# Binder design notes: the DUF4238 domain-containing protein

## The target and its site

The target is a DUF4238 domain-containing protein, whose name marks a domain of unknown function. The chain used here may be only one domain of it.

Target sequence: MKSHFHISVTYLKHFSRDPSKGRKSIVHVFNKKRQIEQCLPVNKIGIKTGVFGDSIEKFNQIFEARYNDFMDLRTIRYPTNITVERLKNGMMMLFNFIFRTRIMYEYIRKSYRNYPDLIRMYGADPWHSENAVPMIFFELLLKRTYPISIRGYKNDVFITGDNPVVIFRHPYGFCTVFLLPLDRRHIFCLGYYLKEEQLKFADIYLNKVEIITENVNEWIRIQAETHYIKMNPLC

The binder is an 84-residue minibinder with three helices joined by loops.

Starting design: MFFFNKEISEEYIKELKKMLKEAKKRIEEFKKKGITKDSNHPEYAEFKELLEDIAIMEFELFISSGGKNEEFQYGLLFLHYLVL

In silico complex, binder last:
Amino acid sequence: MKSHFHISVTYLKHFSRDPSKGRKSIVHVFNKKRQIEQCLPVNKIGIKTGVFGDSIEKFNQIFEARYNDFMDLRTIRYPTNITVERLKNGMMMLFNFIFRTRIMYEYIRKSYRNYPDLIRMYGADPWHSENAVPMIFFELLLKRTYPISIRGYKNDVFITGDNPVVIFRHPYGFCTVFLLPLDRRHIFCLGYYLKEEQLKFADIYLNKVEIITENVNEWIRIQAETHYIKMNPLC
Amino acid sequence: MFFFNKEISEEYIKELKKMLKEAKKRIEEFKKKGITKDSNHPEYAEFKELLEDIAIMEFELFISSGGKNEEFQYGLLFLHYLVL
């Protein structure tokens, strides 16, 4: 069986010409390790890793089920109909994309072994259950983050990759912004603050500063471990 | 692998490490008072908030350092004390 892409089919199909084809949606993928590009169905793209066991996949499926609810926000012109729960689900999904990387997995698994009381209470696998270690971090992050915007563009301007969250550090240091392309024309912008005074500053910067879409794409190409999706109208 | 802005100064990283060191020192003070083992203590809520702040500062330091900062271990320490 071929390895699957870190990122779910539910997300990747939105970077194809026809997301309605689901698992068979075609994307133009670039393999950075082999320096090869191909048009492939999204269900054929992946990295086989020994790192991602059954518990991690079950954990990730929780957020994949929530993804469709969040993606409907792309079409809402007036966010007065956005519930706190839908925004929370979108933020949790973005945190999941950050935490499902191989480096984060290895760090958590390695460090978890240093806490025998946690192992006795929750078991040897930190991803086993709804009380998994990443979930506790997601709850903490929710206290310190806020949605800034979902920005839409007239043309196809975004790509994605196997590490799709761009983490932009504000020049003044304490302001962190998460950027996640939702499809070829929409991007989710999420503010994170360490100190309360940074809230106003981050909000001003992201609402008033243009997001240069090609810079987002360049960072996604750079930070991708193996695969990123190119824009190709013939796929 | 996490993406890092090269414009972030070493001075910012040093400030985060200083804040984290001070927060960890306060954890040791709570331990000496026995507060970490007594969830009914009036100051237990303050102790939990400090643990949350440590976890968030460690996350910030981790994403700022390209995942090289060994101090991100205190996020798991928060879990350890939460279950005691």
């Amino acid at each position: 069986m071929k390895s699957h892409f870190h990122i779910s089919v539910t997300y990747l199909k939105h970077f194809s010409r026809d997301p309605s084809k689901g698992r068979k949606s075609i994307v133009h993928v670039f393999n950075k390790k082999r320096q090869i590009e191909q048009c492939l169905p999204v269900n054929k793209i992946g990295i086989k890793t020994g790192v991602f066991g059954d518990s991690i996949e079950k954990f990730n499926q929780i957020f994949e089920a929530r993804y469709n609810d969040f993606m409907d926000l792309r079409t809402i012109r007036y966010p007065t109909n956005i519930t706190v729960e839908r925004l929370k689900n979108g933020m949790m999904m973005l945190f999941n994309f950050i935490f499902r990387t191989r480096i984060m997995y290895e760090y958590i698994r390695k460090s978890y072994r240093n806490y025998p009381d946690l192992i006795r209470m929750y078991g040897a696998d930190p991803w086993h259950s709804e009380n998994a270690v990443p979930m506790i971090f997601f709850e903490l992050l929710l206290k310190r983050t806020y949605p800034i915007s979902i920005r839409g563009y007239k043309n196809d301007v975004f790509i994605t990759g196997d590490n799709p969250v761009v983490i932009f550090r504000h020049p003044y240091g304490f302001c962190t912004v998460f950027l996640l392309p939702l499809d070829r024309r929409h991007i989710f912008c999420l503010g994170y603050y360490l100190k309360e005074e940074q809230l106003k500053f981050a909000d001003i910067y992201l609402n008033k500063v243009e997001i240069i879409t090609e810079n987002v794409n360049e960072w996604i190409r750079i930070q991708a471990e193996t695969h990123y999706i190119k824009m190709n109208p013939l796929c | 692998m996490f993406f890092f802005n090269k414009e972030i100064s070493e001075e910012y990283i040093k400030e985060l490490k200083k804040m984290l060191k001070e927060a960890k020192k306060r954890i040791e003070e709570f331990k000496k008072k026995g507060i970490t083992k007594d969830s009914n203590h009036p100051e237990y809520a303050e102790f939990k908030e400090l643990l949350e702040d440590i976890a968030i500062m460690e996350f910030e330091l981790f994403i700022s350092s390209g995942g090289k900062n060994e101090e991100f271990q205190y996020g798991l320490l928060f879990l350890h004390y939460l279950v005691l």

Structures and outcomes alike are computed: each effect comes from how a structure prediction model scores the interface, and no experiment has confirmed any of it.

The site is largely a greasy surface on the target's helices, lined by Ile98, Phe99, Met104, Tyr107, Val133, Ile136, Phe137, Leu140 and Leu141. Around it lie basic residues, among them Lys143, Arg144, Arg169 and Lys195. In the starting design, the binder's helix 2 runs along this surface with acidic residues facing the basic ones. Helix 3 covers the Val133 and Ile136 side, and the N-terminal loop reaches toward Ile167 and Trp219.

## The N-terminal segment and helix 3

The first design combines Ile8Leu in helix 1 with Leu79Phe in helix 3. Ile8 only grazes the target's Arg169, while Leu79 packs against target Val133 and Ile136. Applied to this binder, the pair is predicted to yield a looser binder of the target, so the starting design stays the best so far. The model finds no reliable placement, so no new contacts can be read. Phenylalanine may be too bulky for the space Leu79 fills.

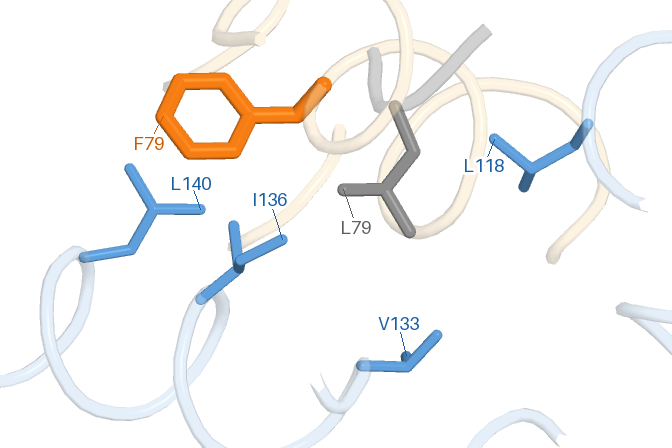
Close-up of Leu79Phe, with the old side chain in gray, the new one in orange and target residues Leu118, Val133, Ile136 and Leu140 in blue. Each close-up shows one of several predicted models, with close polar atoms joined by dashes; a bond that most other predictions lack is treated as absent in the text.

The next design carries Met1Phe, Phe59Ala and Phe78His. Met1 gives a backbone hydrogen bond to target Asn163. In helix 2, Phe59 packs on Phe99 and Leu141, and in helix 3, Phe78 packs on Ile136 and Leu140. Relative to the best design so far, the three substitutions are predicted to weaken the association with the target, and they are dropped. No trustworthy pose emerges. A likely reason is lost apolar surface, since alanine is small and histidine more polar than phenylalanine.

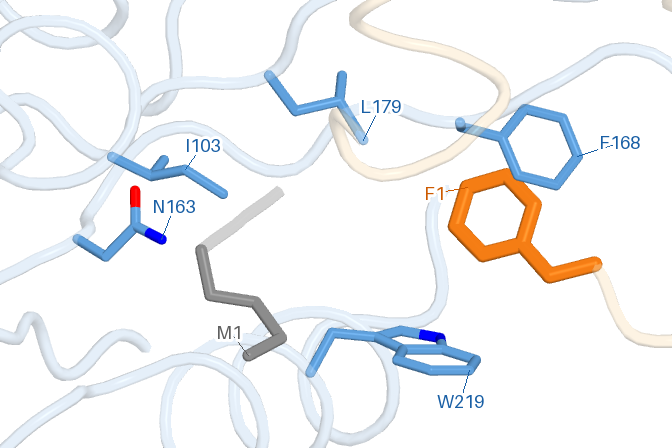
Close-up of Met1Phe, the variant laid onto the earlier design's pose, with target residues Ile103, Asn163, Phe168, Leu179 and Trp219.

Another design joins Asn5Tyr in the N-terminal loop, Leu76Gly in the loop before helix 3, and Leu79Asp. Asn5 packs on target Arg169 and hydrogen-bonds to its backbone, Leu76 packs on Ser111, Tyr112 and Tyr115, and Leu79 faces Val133 and Ile136. With all three in place, binding is predicted to be weaker than for the best design so far, which is kept. The modelled placement is again unreliable. Aspartate puts a charge against apolar residues, and glycine has no side chain to pack, so either could contribute.

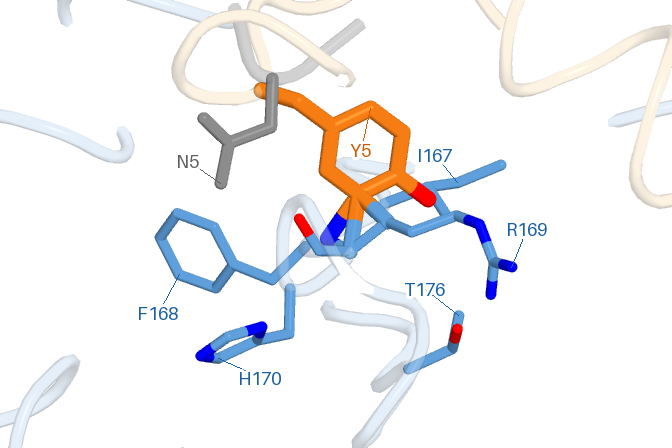
Close-up of Asn5Tyr, with target residues Ile167, Phe168, Arg169, His170 and Thr176.

## Helix 2 and the loop that follows it

Phe2Leu and Ile56Thr come together in the next design. Phe2, in the N-terminal loop, packs on target Ile98 and Ile167. Ile56, in helix 2, packs on Leu140, Leu141, Arg144 and Tyr192. The predicted call is worse, and neither substitution is carried forward. The interface isn't placed with confidence. Threonine's hydroxyl probably suits the leucine-lined surface less well than isoleucine does, though Phe2Leu may share the blame.

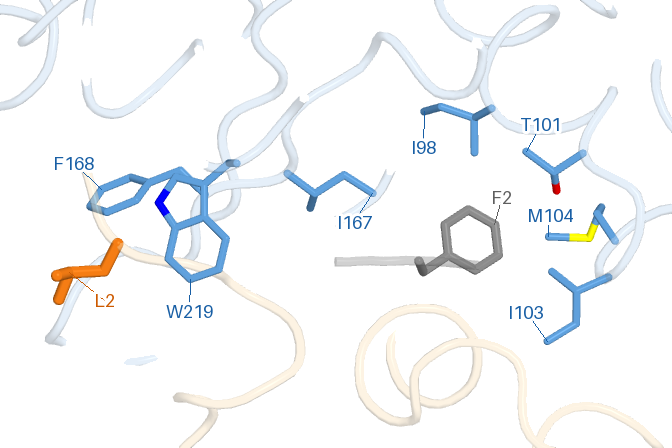
Close-up of Phe2Leu, the variant laid onto the earlier design's pose, with target residues Ile98, Thr101, Ile103, Met104, Ile167, Phe168 and Trp219.

The next design pairs Glu60Asp in helix 2 with Gly75Ile in the loop before helix 3. Glu60 forms a salt bridge with target Arg169, hydrogen-bonds to Thr176 and packs on Tyr192; Gly75 hardly meets Phe137. Applied to this binder, the pair is predicted to yield a much tighter binder of the target and becomes the best design so far. Asp60 keeps the salt bridge and the Tyr192 packing, but its hydrogen bond moves from Thr176 to Tyr192. Ile75 now packs on Tyr107 and Phe137. That added apolar contact is a plausible source of the gain, but the two effects can't be separated.

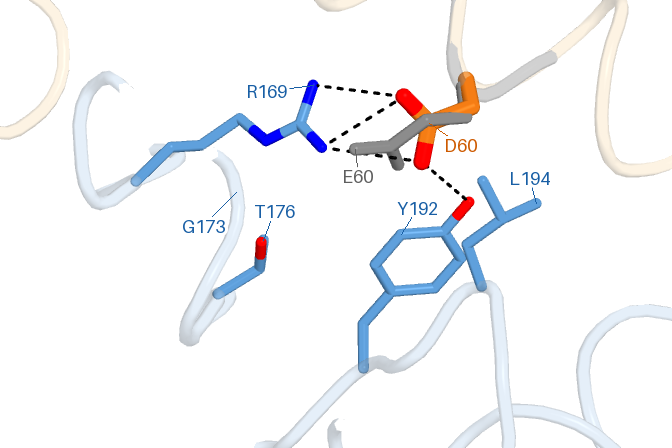
Close-up of Glu60Asp, with target residues Arg169, Gly173, Thr176, Tyr192 and Leu194.

## The apolar face and its ends

Phe2Gln, Glu52Pro and Leu79Asn are tried together. In the current pose, Phe2 packs on target Val209. Glu52, in helix 2, packs on Leu140 and pairs with Lys143, and Leu79 touches Leu118, Val133 and Ile136. Relative to the best design so far, these substitutions are predicted to weaken the association severely, and they are rejected. No dependable pose remains to inspect. Proline tends to disrupt a helix, and both amides are polar replacements for apolar side chains, so the cause can't be narrowed to one.

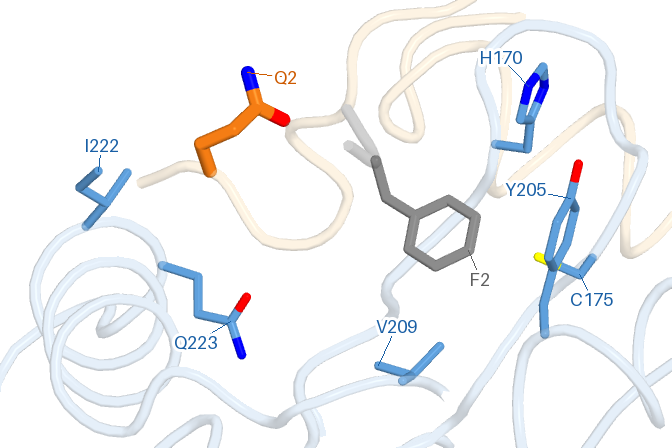
Close-up of Phe2Gln, the variant laid onto the earlier design's pose, with target residues His170, Cys175, Tyr205, Val209, Ile222 and Gln223.

Met19Leu in helix 1, Phe59Trp in helix 2 and Tyr74Phe in the following loop form the next design. Met19 packs on target Lys195. Phe59 packs on Phe99, Met104, Leu141, Phe178 and Tyr192, while Tyr74 lightly meets Ser111 and Tyr115. With these in place, binding is predicted to be weaker than for the best design so far, which stands. Leu19 loses its steady contact. Trp59 gains Phe137 but gives up Met104 and Phe178, and Phe74 turns to Phe99 and Phe137. With contacts both won and lost, the model gives no clear reason.

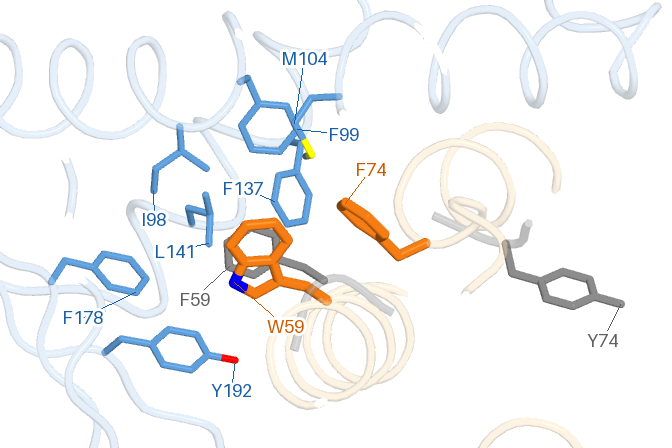
Close-up of Phe59Trp and Tyr74Phe, with target residues Ile98, Phe99, Met104, Phe137, Leu141, Phe178 and Tyr192.

The next design has Phe4Tyr in the N-terminal loop and Ile56Asn in helix 2. Phe4 packs on target Phe168, and Ile56 on Leu140 and Arg144. The predicted call is far worse, so both are discarded. The complex has no well-defined placement. Asparagine is a polar substitute beside Leu140, which may account for part of the loss.

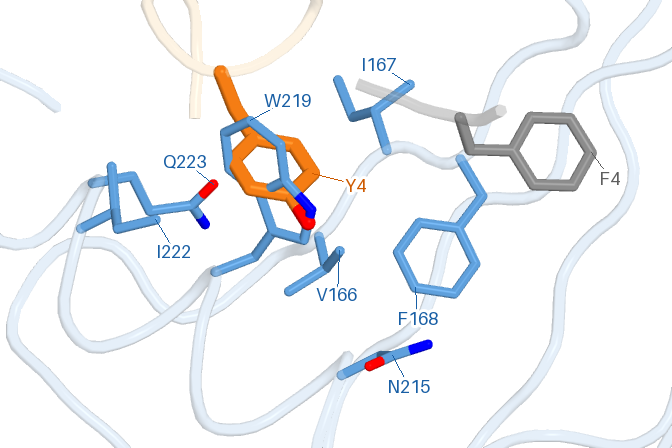
Close-up of Phe4Tyr, the variant laid onto the earlier design's pose, with target residues Val166, Ile167, Phe168, Asn215, Trp219, Ile222 and Gln223.

## Helix 3 and the loop before it

Leu76Phe, Leu79Pro and His80Arg sit close together. Leu76 packs on target Ser111, Tyr112, Tyr115, Leu118 and Val133; Leu79 on Leu118, Val133 and Ile136; His80 on Tyr115. Applied to this binder, the set is predicted to yield a much looser binder of the target, and it goes no further. The whole pose shifts. Phe76 keeps only Ser111 and Val133 and adds Ile108, Pro79 retains just Ile136, and Arg80 moves to Tyr122. Proline within helix 3 is a likely contributor.

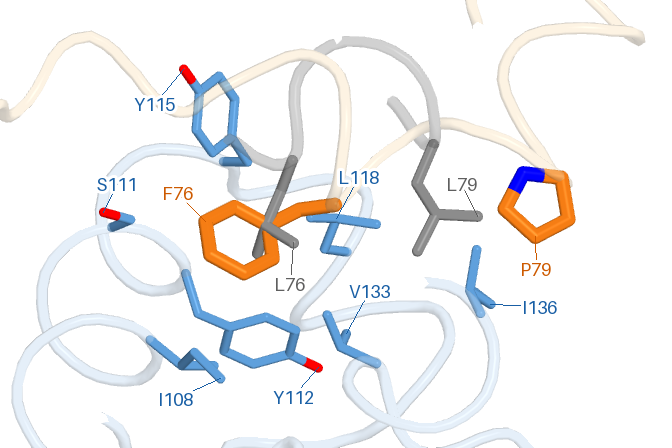
Close-up of Leu76Phe and Leu79Pro, with target residues Ile108, Ser111, Tyr112, Tyr115, Leu118, Val133 and Ile136.

The next design joins Ile56Leu in helix 2 to Phe72Asn in the loop before helix 3. Ile56 packs on target Leu140 and Arg144, and Phe72 on Tyr107. Relative to the best design so far, the pair is predicted to strengthen the association with the target, and it is carried forward. Leu56 adds Leu141 to its contacts. Asn72 stays on Tyr107, reaches Lys110 and Ser111, and gains a backbone hydrogen bond to Ser111 and a hydrogen bond to Asn114. A polar side chain plausibly suits this polar edge, although Leu56 may help too.

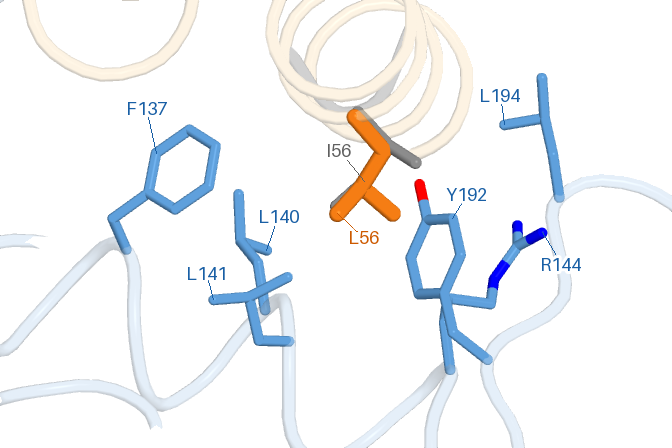
Close-up of Ile56Leu, with target residues Phe137, Leu140, Leu141, Arg144, Tyr192 and Leu194.

## The aromatic anchors and the helix 2 core

Phe4Trp, Glu15Gln and Phe78Asn make up the next design. Phe4 lies lightly against target Ile167 and Trp219, and Glu15, in helix 1, lies near Lys195. Phe78 packs on Ile136, Phe137 and Leu140. With these in place, binding is predicted to be far weaker than for the best design so far, which is retained. The pose moves: Trp4 packs on Phe168, Gln15 has no lasting contact, and Asn78 merely skims Tyr107. Losing an aromatic side chain from an apolar pocket probably matters here.

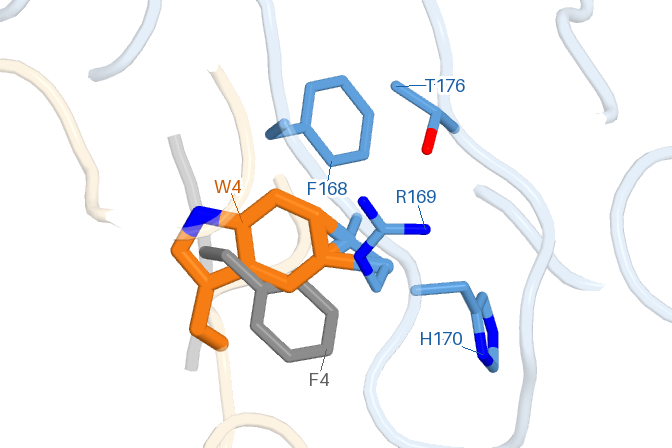
Close-up of Phe4Trp, the old binder laid onto the new pose, with target residues Phe168, Arg169, His170 and Thr176.

Next come Ala55Leu in helix 2 and Leu79Val in helix 3. Ala55 packs on target Phe137, and Leu79 on Leu118 and Val133. The predicted call is far worse, and the earlier residues stay. Leu55 does gain Leu118 and Leu140 beside Phe137, but the pose shifts, Val79 ends up on Phe168, and the salt bridges from Glu52 to Lys143 and Asp53 to Arg144 disappear. The larger side chain at 55 may not fit the original arrangement.

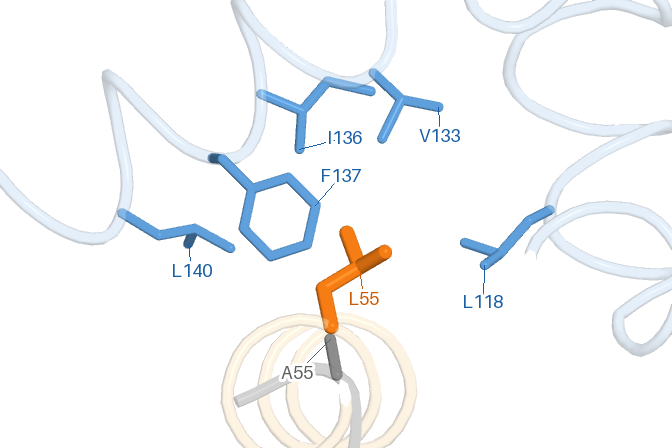
Close-up of Ala55Leu, with target residues Leu118, Val133, Ile136, Phe137 and Leu140.

## The Arg169 contact and the polar rim

Phe2Ile, Asp60Glu and Phe62Ile are combined next. Phe2 packs on target Thr101, Ile103 and Asn163; Asp60 pairs with Arg169 and packs on Tyr192; Phe62 packs on Ile103, Met104 and Tyr107. Applied to this binder, they are predicted to yield a looser binder of the target, and none is adopted. Glu60 keeps its salt bridge and regains the hydrogen bond to Thr176. Ile2, however, moves to Val209 and Ile212, and Ile62 loses Ile103. The smaller, non-aromatic side chains may therefore be the weaker part.

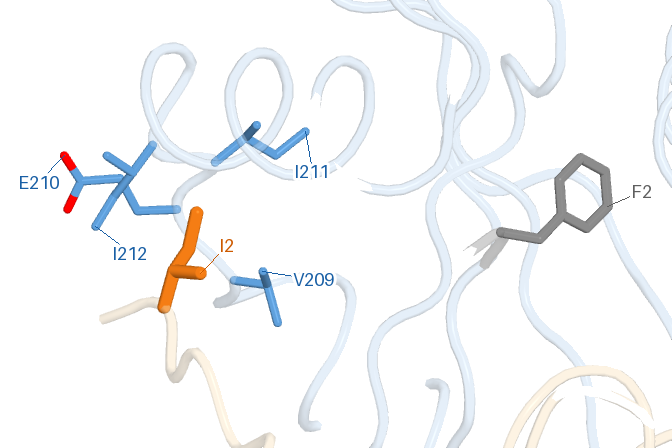
Close-up of Phe2Ile, the old binder laid onto the new pose, with target residues Val209, Glu210, Ile211 and Ile212.

Tyr12Gln in helix 1 and Asp53Ala in helix 2 form the next design. Tyr12 packs on target Arg169 and Gly173 and hydrogen-bonds to Gln198, while Asp53 forms a salt bridge with Arg144. Relative to the best design so far, the pair is predicted to leave the association with the target unaltered, and the earlier design is kept. Gln12 still packs on Arg169 and Gly173, while Ala53 holds no steady contact. A new salt bridge from the binder's Glu70 to Lys110 may offset the lost one.

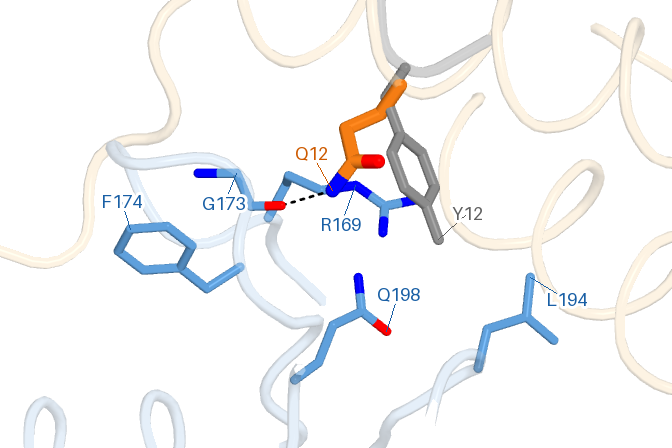
Close-up of Tyr12Gln, with target residues Arg169, Gly173, Phe174, Leu194 and Gln198.

Asn72Leu and Tyr74Asn both fall in the loop before helix 3. Asn72 packs on target Tyr107, Lys110 and Ser111, with hydrogen bonds to Ser111 and Asn114; Tyr74 scarcely meets Tyr115. With both in place, binding is predicted to be weaker than for the best design so far, and they are set aside. Leu72 still packs on Tyr107 and has a backbone hydrogen bond to it, but loses Lys110, Ser111 and Asn114. Leucine's side chain cannot hydrogen-bond, which probably counts against it at this edge.

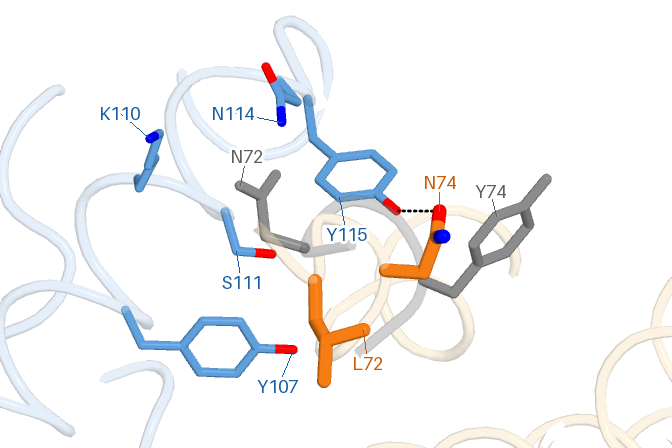
Close-up of Asn72Leu and Tyr74Asn, with target residues Tyr107, Lys110, Ser111, Asn114 and Tyr115.

The next design contains Asp53Ala, Asp60Pro and His80Leu. Asp53 pairs with target Arg144, Asp60 pairs with Arg169 and packs on Tyr192, and His80 packs on Tyr115. The predicted call is far worse, and the best design so far is unchanged. The model offers no firm pose. Proline both removes the charge facing Arg169 and tends to break a helix, so it is a reasonable suspect.

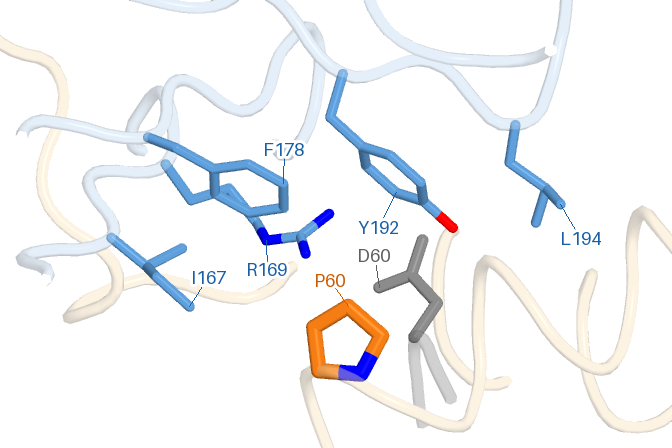
Close-up of Asp60Pro, the variant laid onto the earlier design's pose, with target residues Ile167, Arg169, Phe178, Tyr192 and Leu194.

## Helix 1 beside Arg169 and Pro171

Ile8Val and Ser9Asn in helix 1 are joined by Ile63Leu in helix 2. Ile8 packs on target Pro171, Ser9 has no steady contact, and Ile63 packs on Ile167. Applied to this binder, the three are predicted to yield a tighter binder of the target, and they enter the best design so far. Val8 packs on Arg169 as well as Pro171, Asn9 hydrogen-bonds to Arg169, and Leu63 shifts to Ile98 and Met104. Asparagine's longer polar side chain may help by reaching Arg169, but the three contributions remain mixed.

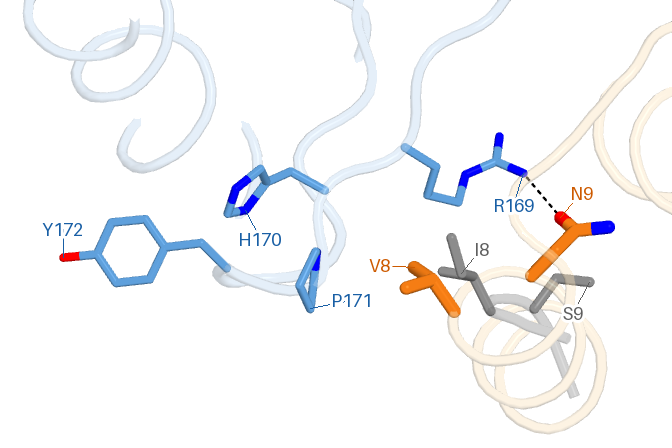
Close-up of Ile8Val and Ser9Asn, with target residues Arg169, His170, Pro171 and Tyr172.

This last design is the best overall, and is predicted to bind far more strongly than the starting design. It carries Ile8Val, Ser9Asn, Ile56Leu, Glu60Asp, Ile63Leu, Phe72Asn and Gly75Ile.

Final design: MFFFNKEVNEEYIKELKKMLKEAKKRIEEFKKKGITKDSNHPEYAEFKELLEDIALMEFDLFLSSGGKNEENQYILLFLHYLVL

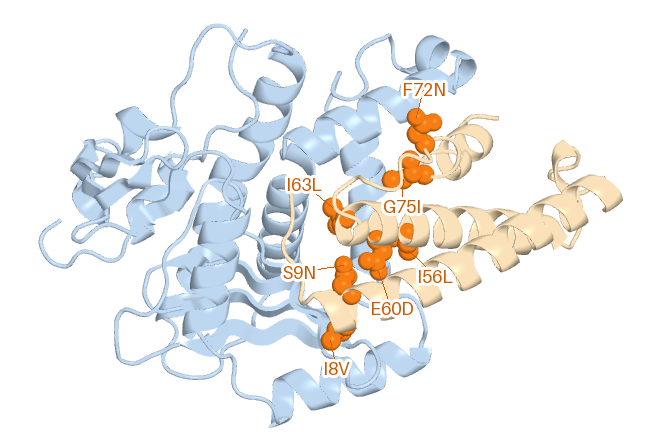
The whole final complex, with the target in pale blue, the binder in pale orange and the side chains that differ from the start as orange spheres.

## What this target wants from a binder

The predictions favor a broad apolar face. Leu79 is the most consistent case: phenylalanine, aspartate, asparagine, proline and valine all fare worse there, though always alongside other substitutions. Leucine is also favored at 76 over glycine or phenylalanine. Phenylalanine is favored at 2, 4, 59, 62 and 78, with the same caution about companions. At 56, leucine or isoleucine looks preferable to threonine or asparagine, and isoleucine at 75 adds packing on Tyr107 and Phe137.

Around that face, polarity should match the target. An acid at 60 meets Arg169; aspartate is in the best design, but its advantage over glutamate is never isolated. Asn72 suits the edge near Ser111 and Asn114, and Asn9 adds a hydrogen bond to Arg169. Asp53 seems less critical, since its loss together with Tyr12Gln changes little.

The predictions advise against proline within helices 2 and 3, and against polar or charged side chains facing Val133, Ile136 and Leu140. Extra bulk carries risk even where it adds contacts, as the design with Ala55Leu suggests.